Biochemist: The target is an acetyltransferase from Actinomycetes: MIVRLAGDEDFPGFLGLAAQVEHWFGPMVEEVGFHDAVREHIRRSRALVAVSSGPELLGGLLFGAEASTHHVHWLVISEQARGKGVGRALMSDATRRWVRGPGSIEVVTFGADHPGAVASGARVFYERLGFAPAEPADPGPEGGPRQIYRRTVT
The starting nanobody, numbered sequentially along its chain, is: EVQVVESGGGLVQPGGSLRLSCAASGFTSSSSTLIMGWYRQAPGNQHERVAIIVGEDYTDYPDSVKGRFTISRDNAKNTGYLQMNSLKSEDTAVYYCAALWLDSGFARYWGQGTQVTVSS

A model of the two together, with the target as the first chain:
């Protein structure tokens, strides 16, 4: 498994990952705005992919930075690649590349009452990476509760 | 709850100018995760994106408006703007502001739209 900056050739792989999680997070694959967001992150060197020998991505990450607060805008692990440390590898690489000095990293995931909170394992995944539950976030396009998770970086 | 409100539409003559505003409120996250776009729809047509701004300074426009339209934002006020110059009759449409978030998914919040009519 290799983690690297995404290039334009990885764009279809991001759509492949998005297709696997639309039932939790709402429409993405057909959304022009999502396409623009992914392409812009690739262009700005703010997108990572995890790859192996096959053409399919093991995972993808989109990162936003602003002053001392950084945001994981998007992190999806392929269903076939879950439980293999791909998410940790992507997060470690993003932190190494883009987090300078003290601050925080934020991500939005399922709120505790969301049907996907237990089924996806996303909340536990971020907790094992050192994130803690923080403020509620705005509901997703599916109408479900969302929550900010935050990790302090010293 | 997230709310998006457009304003500044109206009737103008060809060659005129308008400035549209987009006020976004009710967010719990910082404006750093906010991507803003302007879209338009004329009767019988699909939505056309006319501007997007990502972060502080990345902007993009289709050829149909490039050089005439300028998107900007005020991060402190969570407000976006579309300056439309040299307006043409084909710019007549309902204009929508979209506030866009990536939260391991894609969230898009639309306003009600504001009518722009370019007519002699």
């Amino acid at each position: 498994m290799i983690v690297r900056l995404a290039g334009d050739e990885d764009f279809p792989g991001f759509l492949g990952l998005a297709a696997q999680v639309e039932h939790w997070f709402g429409p993405m694959v057909e959304e022009v705005g999502f396409h623009d967001a992914v392409r812009e992150h690739i262009r700005r060197s703010r997108a990572l992919v995890a790859v192996s020998s096959g053409p399919e991505l093991l995972g993808g990450l989109l990162f936003g930075a602003e002053a001392s607060t950084h945001h994981v805008h998007w992190l999806v692990i392929s269903e076939q690649a879950r439980g293999k440390g791909v998410g940790r590898a992507l997060m470690s690489d993003a932190t190494r590349r883009w987090v300078r000095g003290p601050g925080s990293i934020e991500v939005v995931t399922f709120g505790a009452d969301h049907p996907g909170a237990v089924a996806s394992g996303a909340r536990v995944f971020y907790e094992r990476l050192g994130f803690a539950p923080a403020e509620p976030a705005d509901p997703g396009p599916e109408g479900g509760p969302r929550q900010i998770y935050r990790r302090t970086v010293t | 709850e997230v709310q998006v409100v457009e304003s500044g539409g109206g009737l103008v003559q060809p060659g005129g100018s308008l400035r549209l505003s987009c006020a976004a409120s009710g967010f719990t996250s910082s404006s750093s995760t906010l991507i803003m776009g302007w879209y338009r729809q004329a009767p019988g047509n699909q939505h056309e994106r006319v501007a997007i701004i990502v972060g502080e300074d990345y902007t993009d426009y289709p050829d149909s408006v490039k050089g005439r339209f300028t998107i900007s934002r005020d991060n402190a006020k969570n407000t976006g703007y579309l300056q439309m110059n040299s307006l043409k009759s084909e710019d007549t449409a309902v204009y929508y502001c979209a506030a866009l978030w990536l939260d391991s998914g894609f969230a898009r919040y639309w306003g009600q739209g504001t009518q722009v009519t370019v007519s002699s």

Structural biologist: Every structure and every effect on binding here comes from computation, not experiment.

Biochemist: The first round is p.Ala107Arg, in the binder's CDR3, where alanine only grazes target Pro141. Is the predicted binding weaker or stronger?

Structural biologist: Stronger, the prediction says, so it becomes the reference, the design we build on. Arg107 forms a salt bridge with target Asp138, hydrogen-bonds to the backbone there and at Pro139, and lies against Gly140 and Pro141. Its reach and positive charge probably suit this acidic loop.

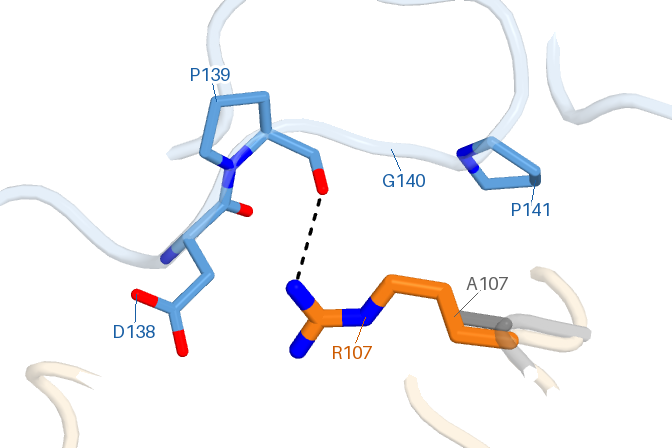
p.Ala107Arg (old side chain gray, new orange) beside target Asp138 to Pro141 (blue). Only one of the repeated predictions is pictured each time, with dashes for its possible hydrogen bonds; the text follows the consensus of the predictions, so the two can differ.

Biochemist: Next come p.Val54Phe and p.Tyr58Arg in CDR2, with p.Leu100Phe in CDR3. Val54 and Tyr58 touch target Glu40, Tyr58 also meets target Arg44, and Leu100 has no steady partner. Bad news for binding?

Structural biologist: No, predicted binding rises, and this becomes the reference. Arg58 pairs with target Glu40, Phe54 rests on that same glutamate, and Phe100 reaches target Gly33. The salt bridge may help despite target Arg44 nearby, but no mutation is tested alone.

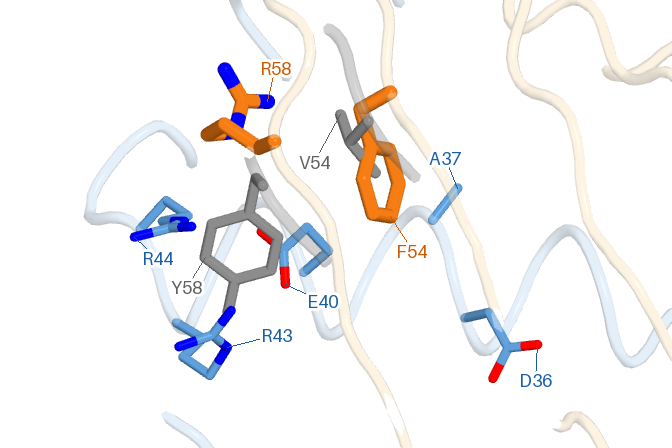
p.Tyr58Arg and p.Val54Phe with target Asp36, Glu40, Arg43 and Arg44.

Biochemist: Binder Asp103 touches target Val108 and Arg146, while Arg107 pairs with target Asp138. What happens to modelled affinity with p.Asp103Phe and p.Arg107Thr?

Structural biologist: Predicted affinity falls, so the reference stays. Phe103 still meets both partners, but Thr107 touches only target Pro141. The lost salt bridge is a plausible cost.

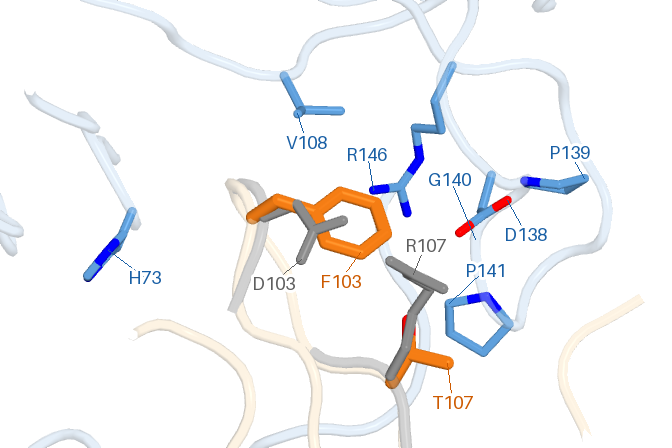
p.Asp103Phe and p.Arg107Thr with target Val108, Asp138, Pro141 and Arg146.

Biochemist: In CDR1, Thr28 hydrogen-bonds to target Asp138 through both backbone and side chain. Is p.Thr28Asn expected to weaken or strengthen binding?

Structural biologist: Probably neither; the predictions are roughly equal, and we keep threonine. Asn28 retains only the backbone bond, suggesting the side-chain bond matters little.

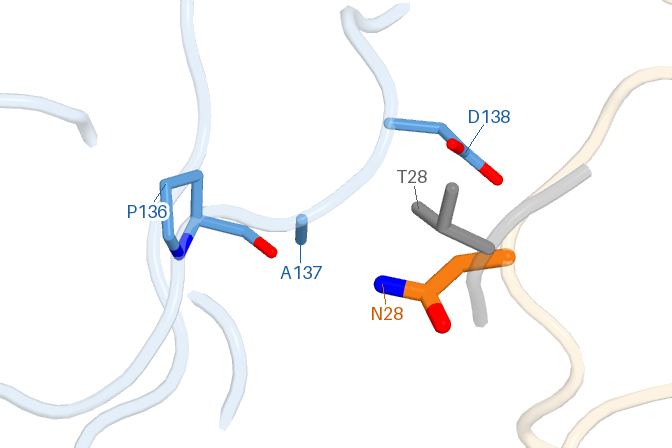
p.Thr28Asn beside target Pro136, Ala137 and Asp138.

Biochemist: Are p.Thr28Tyr, p.Arg58Asn and p.Ser104Asp together bad news? Thr28 bonds to target Asp138, Arg58 to target Glu40, and CDR3's Ser104 contacts target Phe25, His73 and Val108.

Structural biologist: Yes, modelled binding suffers, and none is kept. Tyr28 stays on target Asp138, Asn58 bonds to target Arg44, and Asp104 to target Thr109 and Tyr126. However, the salt bridges from binder positions 58 and 107 vanish, which may outweigh the new hydrogen bonds.

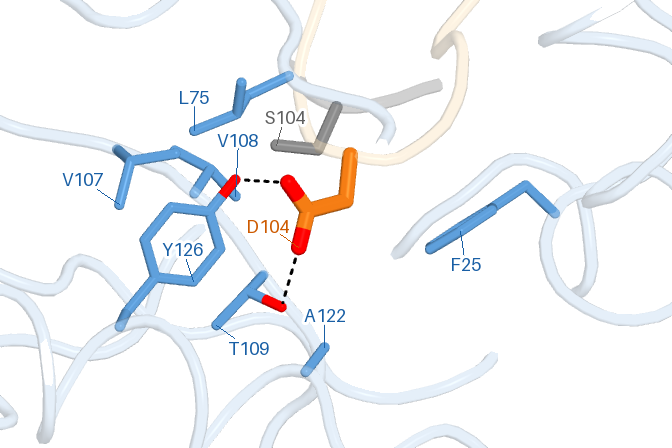
p.Ser104Asp among target Phe25, Val108, Thr109 and Tyr126.

Biochemist: What do p.Glu56Ile, p.Thr59Gln and p.Ser104Phe do to predicted affinity? In CDR2, Glu56 contacts target Ala65 and Thr59 skims target Arg43 and Arg44; Ser104 bonds to the target backbone at His73 and Val108.

Structural biologist: Computed affinity drops, so the reference stands. Ile56 and Gln59 make little or no contact. Phe104 nestles among target Phe25, Phe110 and Ala122 but loses both of serine's bonds, and hydrophobic bulk may be a poor substitute.

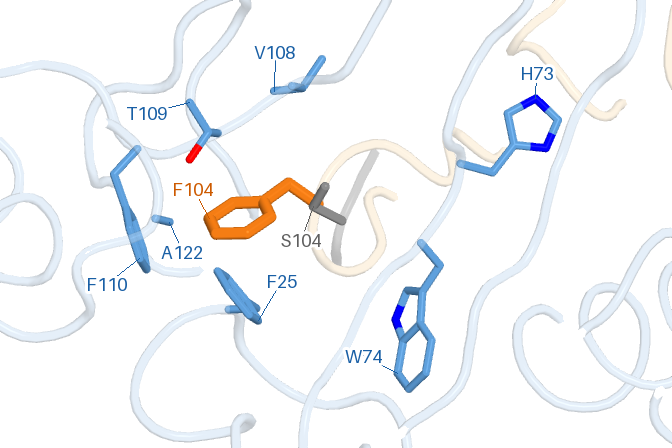
p.Ser104Phe among target Phe25, Val108, Phe110 and Ala122.

Biochemist: Is modelled binding weaker or stronger with p.Thr28Tyr, p.Gly105Ile and p.Phe106Arg? Thr28 bonds to target Asp138; in CDR3, Gly105 brushes target Phe25 and Trp74, and Phe106 covers target Met28, Glu31, Gly33 and Phe34.

Structural biologist: Far weaker by prediction, so all are dropped. No reliable binding arrangement emerges, so contacts cannot explain it. Crowding at binder position 105 and lost aromatic packing at 106 are only guesses.

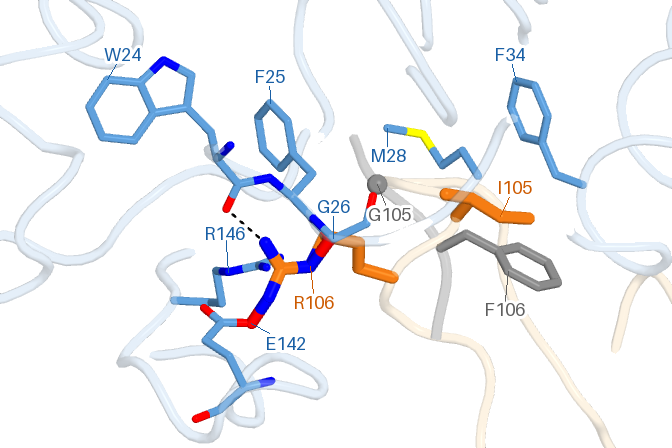
p.Phe106Arg and p.Gly105Ile with target Phe25, Met28, Phe34 and Arg146.

Biochemist: Is p.Gly105Leu with p.Arg107Thr bad news? Gly105 makes only glancing contact, and Arg107 holds target Asp138.

Structural biologist: Yes, predicted binding suffers badly, and neither is kept. Leu105 presses against target Phe25, Thr109, Phe110 and Arg146, while Thr107 trades the salt bridge for a hydrogen bond to target Arg146. Both rounds enlarging Gly105 fare very poorly, hinting that the loop needs glycine's size or flexibility.

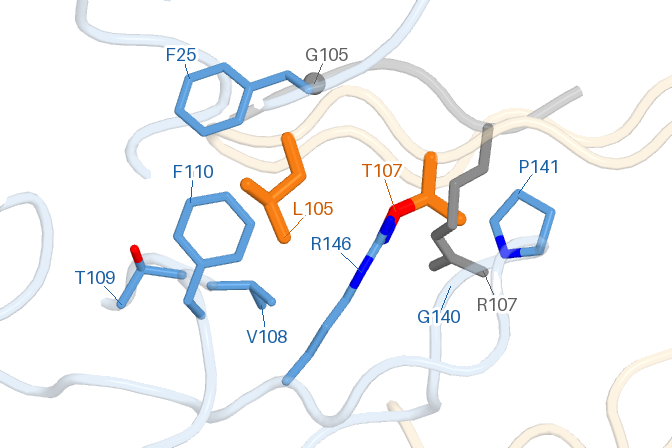
p.Arg107Thr and p.Gly105Leu with target Phe25, Phe110, Pro141 and Arg146.

Biochemist: What happens to computed affinity with p.Ser29Leu in CDR1, plus p.Trp101Ile and p.Arg108Ser in CDR3? Ser29 hydrogen-bonds to target Asp138, Trp101 lacks a steady partner, and Arg108 forms a salt bridge with target Glu31.

Structural biologist: Predicted affinity rises sharply, giving a new reference. Leu29 and Ile101 make no lasting contact, and Ser108 hardly reaches target Glu31. Binder Ile35 gains packing with target Ala37, and Phe106 a backbone bond to target Phe25, but the contacts don't explain so large a gain.

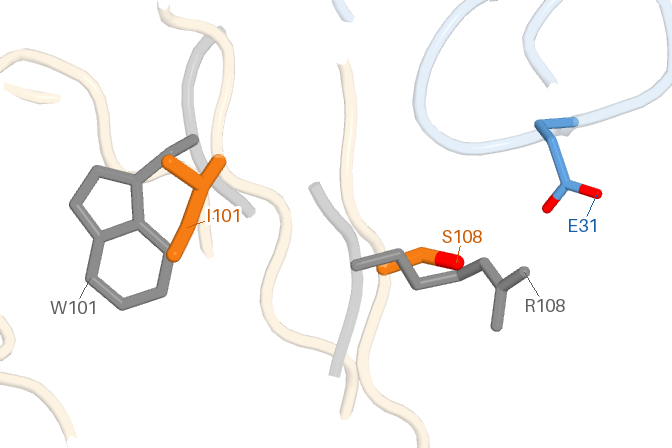
p.Arg108Ser and p.Trp101Ile with target Glu31.

Biochemist: Would p.Gly55Phe with p.Ser104Gly make predicted binding weaker or stronger? CDR2's Gly55 has no regular contact, while Ser104 bonds to target His73, Val108 and Arg146.

Structural biologist: Stronger, as modelled, and both join the reference. Phe55 lies against target His41 and His73, and Gly104 pairs backbone to backbone with target Val72 and His73. The ring may fill unused space while glycine lets the loop hug the strand.

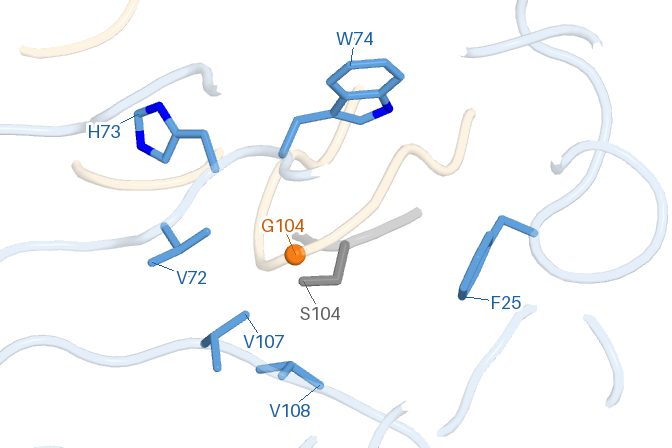
p.Ser104Gly beside target Val72, His73 and Val108.

Biochemist: Do p.Phe54Arg, p.Asp103Ser and p.Tyr109Asn spell trouble? Phe54 rests on target Asp36 and Glu40, Asp103 makes backbone bonds with target His73 and Val108, and CDR3's Tyr109 touches target Pro141.

Structural biologist: Yes, expected binding suffers, so the reference holds. Arg54 forms salt bridges with both acids, but Ser103 loses the backbone bonds and Asn109 the proline contact. Those losses may exceed whatever the charge pairing adds.

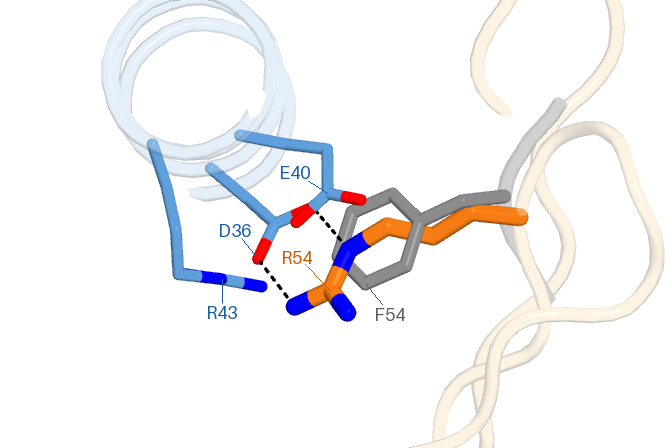
p.Phe54Arg beside target Asp36, Glu40 and Arg43.

Biochemist: How does modelled affinity respond to p.Ser31Arg, p.Phe54Tyr and p.Phe55Leu? CDR1's Ser31 grazes target Glu66, Phe54 covers those two acids, and Phe55 meets target His41 and His73.

Structural biologist: It is predicted to fall, and none is retained. Arg31 finds no steady partner, Tyr54 keeps the same contacts, and Leu55 reaches only target His73. Leucine may be too small to span both histidines.

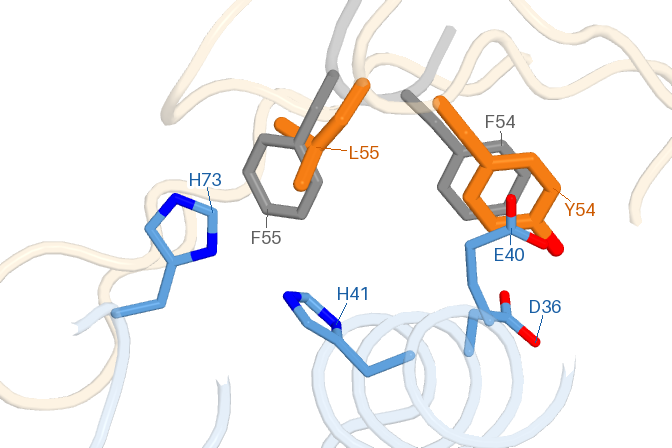
p.Phe54Tyr and p.Phe55Leu with target Asp36, Glu40, His41 and His73.

Biochemist: CDR1's Thr33 touches target His71, and Arg58 pairs with target Glu40. Is expected binding weaker or stronger with p.Thr33Ser and p.Arg58Tyr?

Structural biologist: Weaker, by prediction, so we keep the reference. Ser33 loses its contact, Tyr58 swaps the salt bridge for a hydrogen bond to target Arg44, and binder Asp103 loses its backbone bonds. Any of these could contribute.

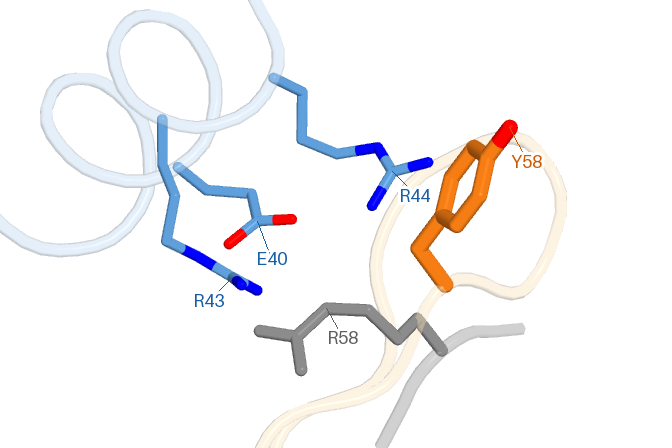
p.Arg58Tyr beside target Glu40, Arg43 and Arg44.

Biochemist: Is p.Arg58Phe with p.Asp103Gly bad news? Arg58 has that salt bridge, and Asp103 holds target His73 and Val108.

Structural biologist: Yes, computed binding declines, and neither carries forward. Phe58 leans on target Arg44, and Gly103 keeps only the bond to target His73. Losing the charge pair again looks costly, though the lost grip on target Val108 may matter too.

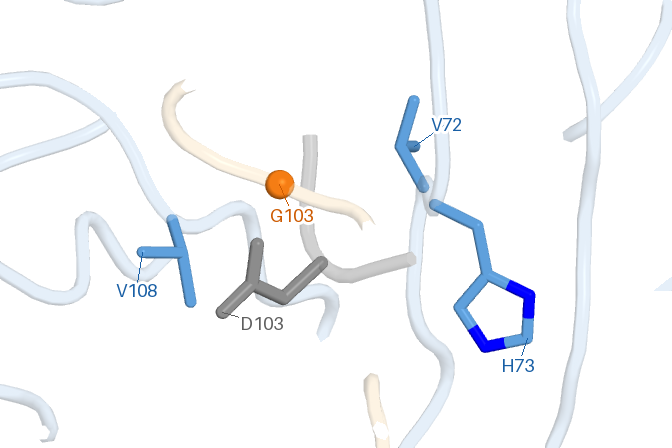
p.Asp103Gly beside target Val72, His73 and Val108.

Biochemist: What happens to computed affinity with p.Ser32Asn, p.Thr33Ser and p.Phe54Val? CDR1's Ser32 contacts target Glu66, His71 and His73, Thr33 touches target His71, and Phe54 covers target Asp36 and Glu40.

Structural biologist: Predicted affinity falls, leaving the reference unchanged. Asn32 adds a bond to target Gly64, but Ser33 makes scant contact and Val54 touches only target Glu40. Binder Glu56 and Arg58 lose their salt bridges, perhaps because CDR2 sits differently.

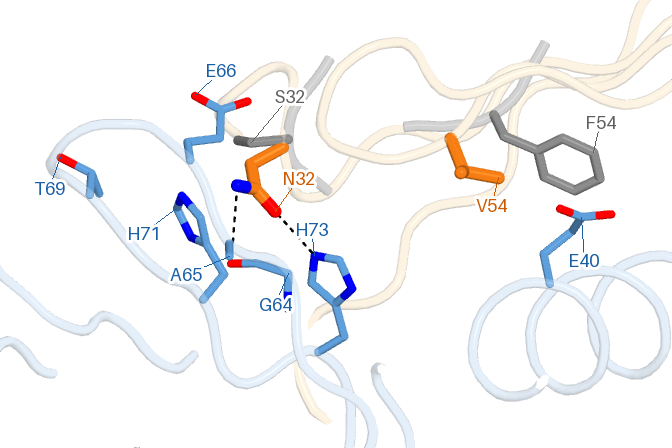
p.Ser32Asn and p.Phe54Val with target Glu40, Gly64, Glu66, His71 and His73.

Biochemist: Which design comes out best overall?

Structural biologist: The round-ten reference, predicted to bind far better than the start. It carries p.Ser29Leu, p.Val54Phe, p.Gly55Phe, p.Tyr58Arg, p.Leu100Phe, p.Trp101Ile, p.Ser104Gly, p.Ala107Arg and p.Arg108Ser.

Its sequence is: EVQVVESGGGLVQPGGSLRLSCAASGFTLSSSTLIMGWYRQAPGNQHERVAIIFFEDRTDYPDSVKGRFTISRDNAKNTGYLQMNSLKSEDTAVYYCAAFILDGGFRSYWGQGTQVTVSS

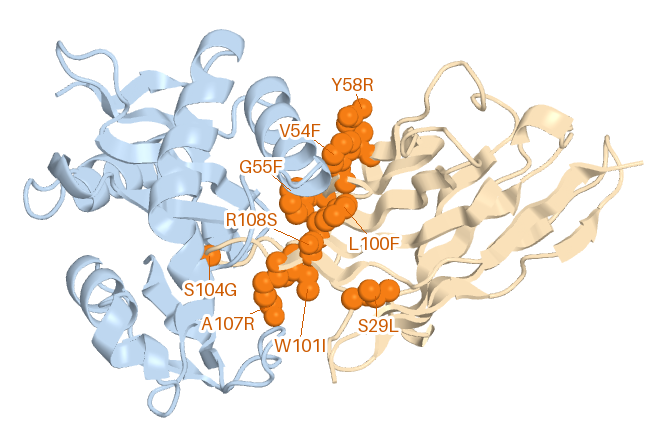
The final complex, with the target pale blue, the binder pale orange and side chains that differ from the start as orange spheres.

Biochemist: So what does this target want from a binder?

Structural biologist: In CDR3, the predictions favor Asp103, Gly104 and Gly105, whose backbone pairs with the target's strands around His73 and Val108. They also favor aromatic Phe106 against target Met28 and Phe34, and long, positive Arg107 along the target's Asp138 to Pro141 loop.

In CDR2, they favor phenylalanines at 54 and 55 against the target helix bearing Asp36, Glu40 and His41, with complementary charges alongside: Glu56 for target Arg44, and Arg58 for target Glu40.

They argue against bulk at binder positions 104 and 105, neutral replacements for Arg58 or Arg107, and shrinking Thr33, Phe54 or Phe55. Only Arg107's predicted benefit is shown in isolation; the rest is inferred from contacts and combined mutations.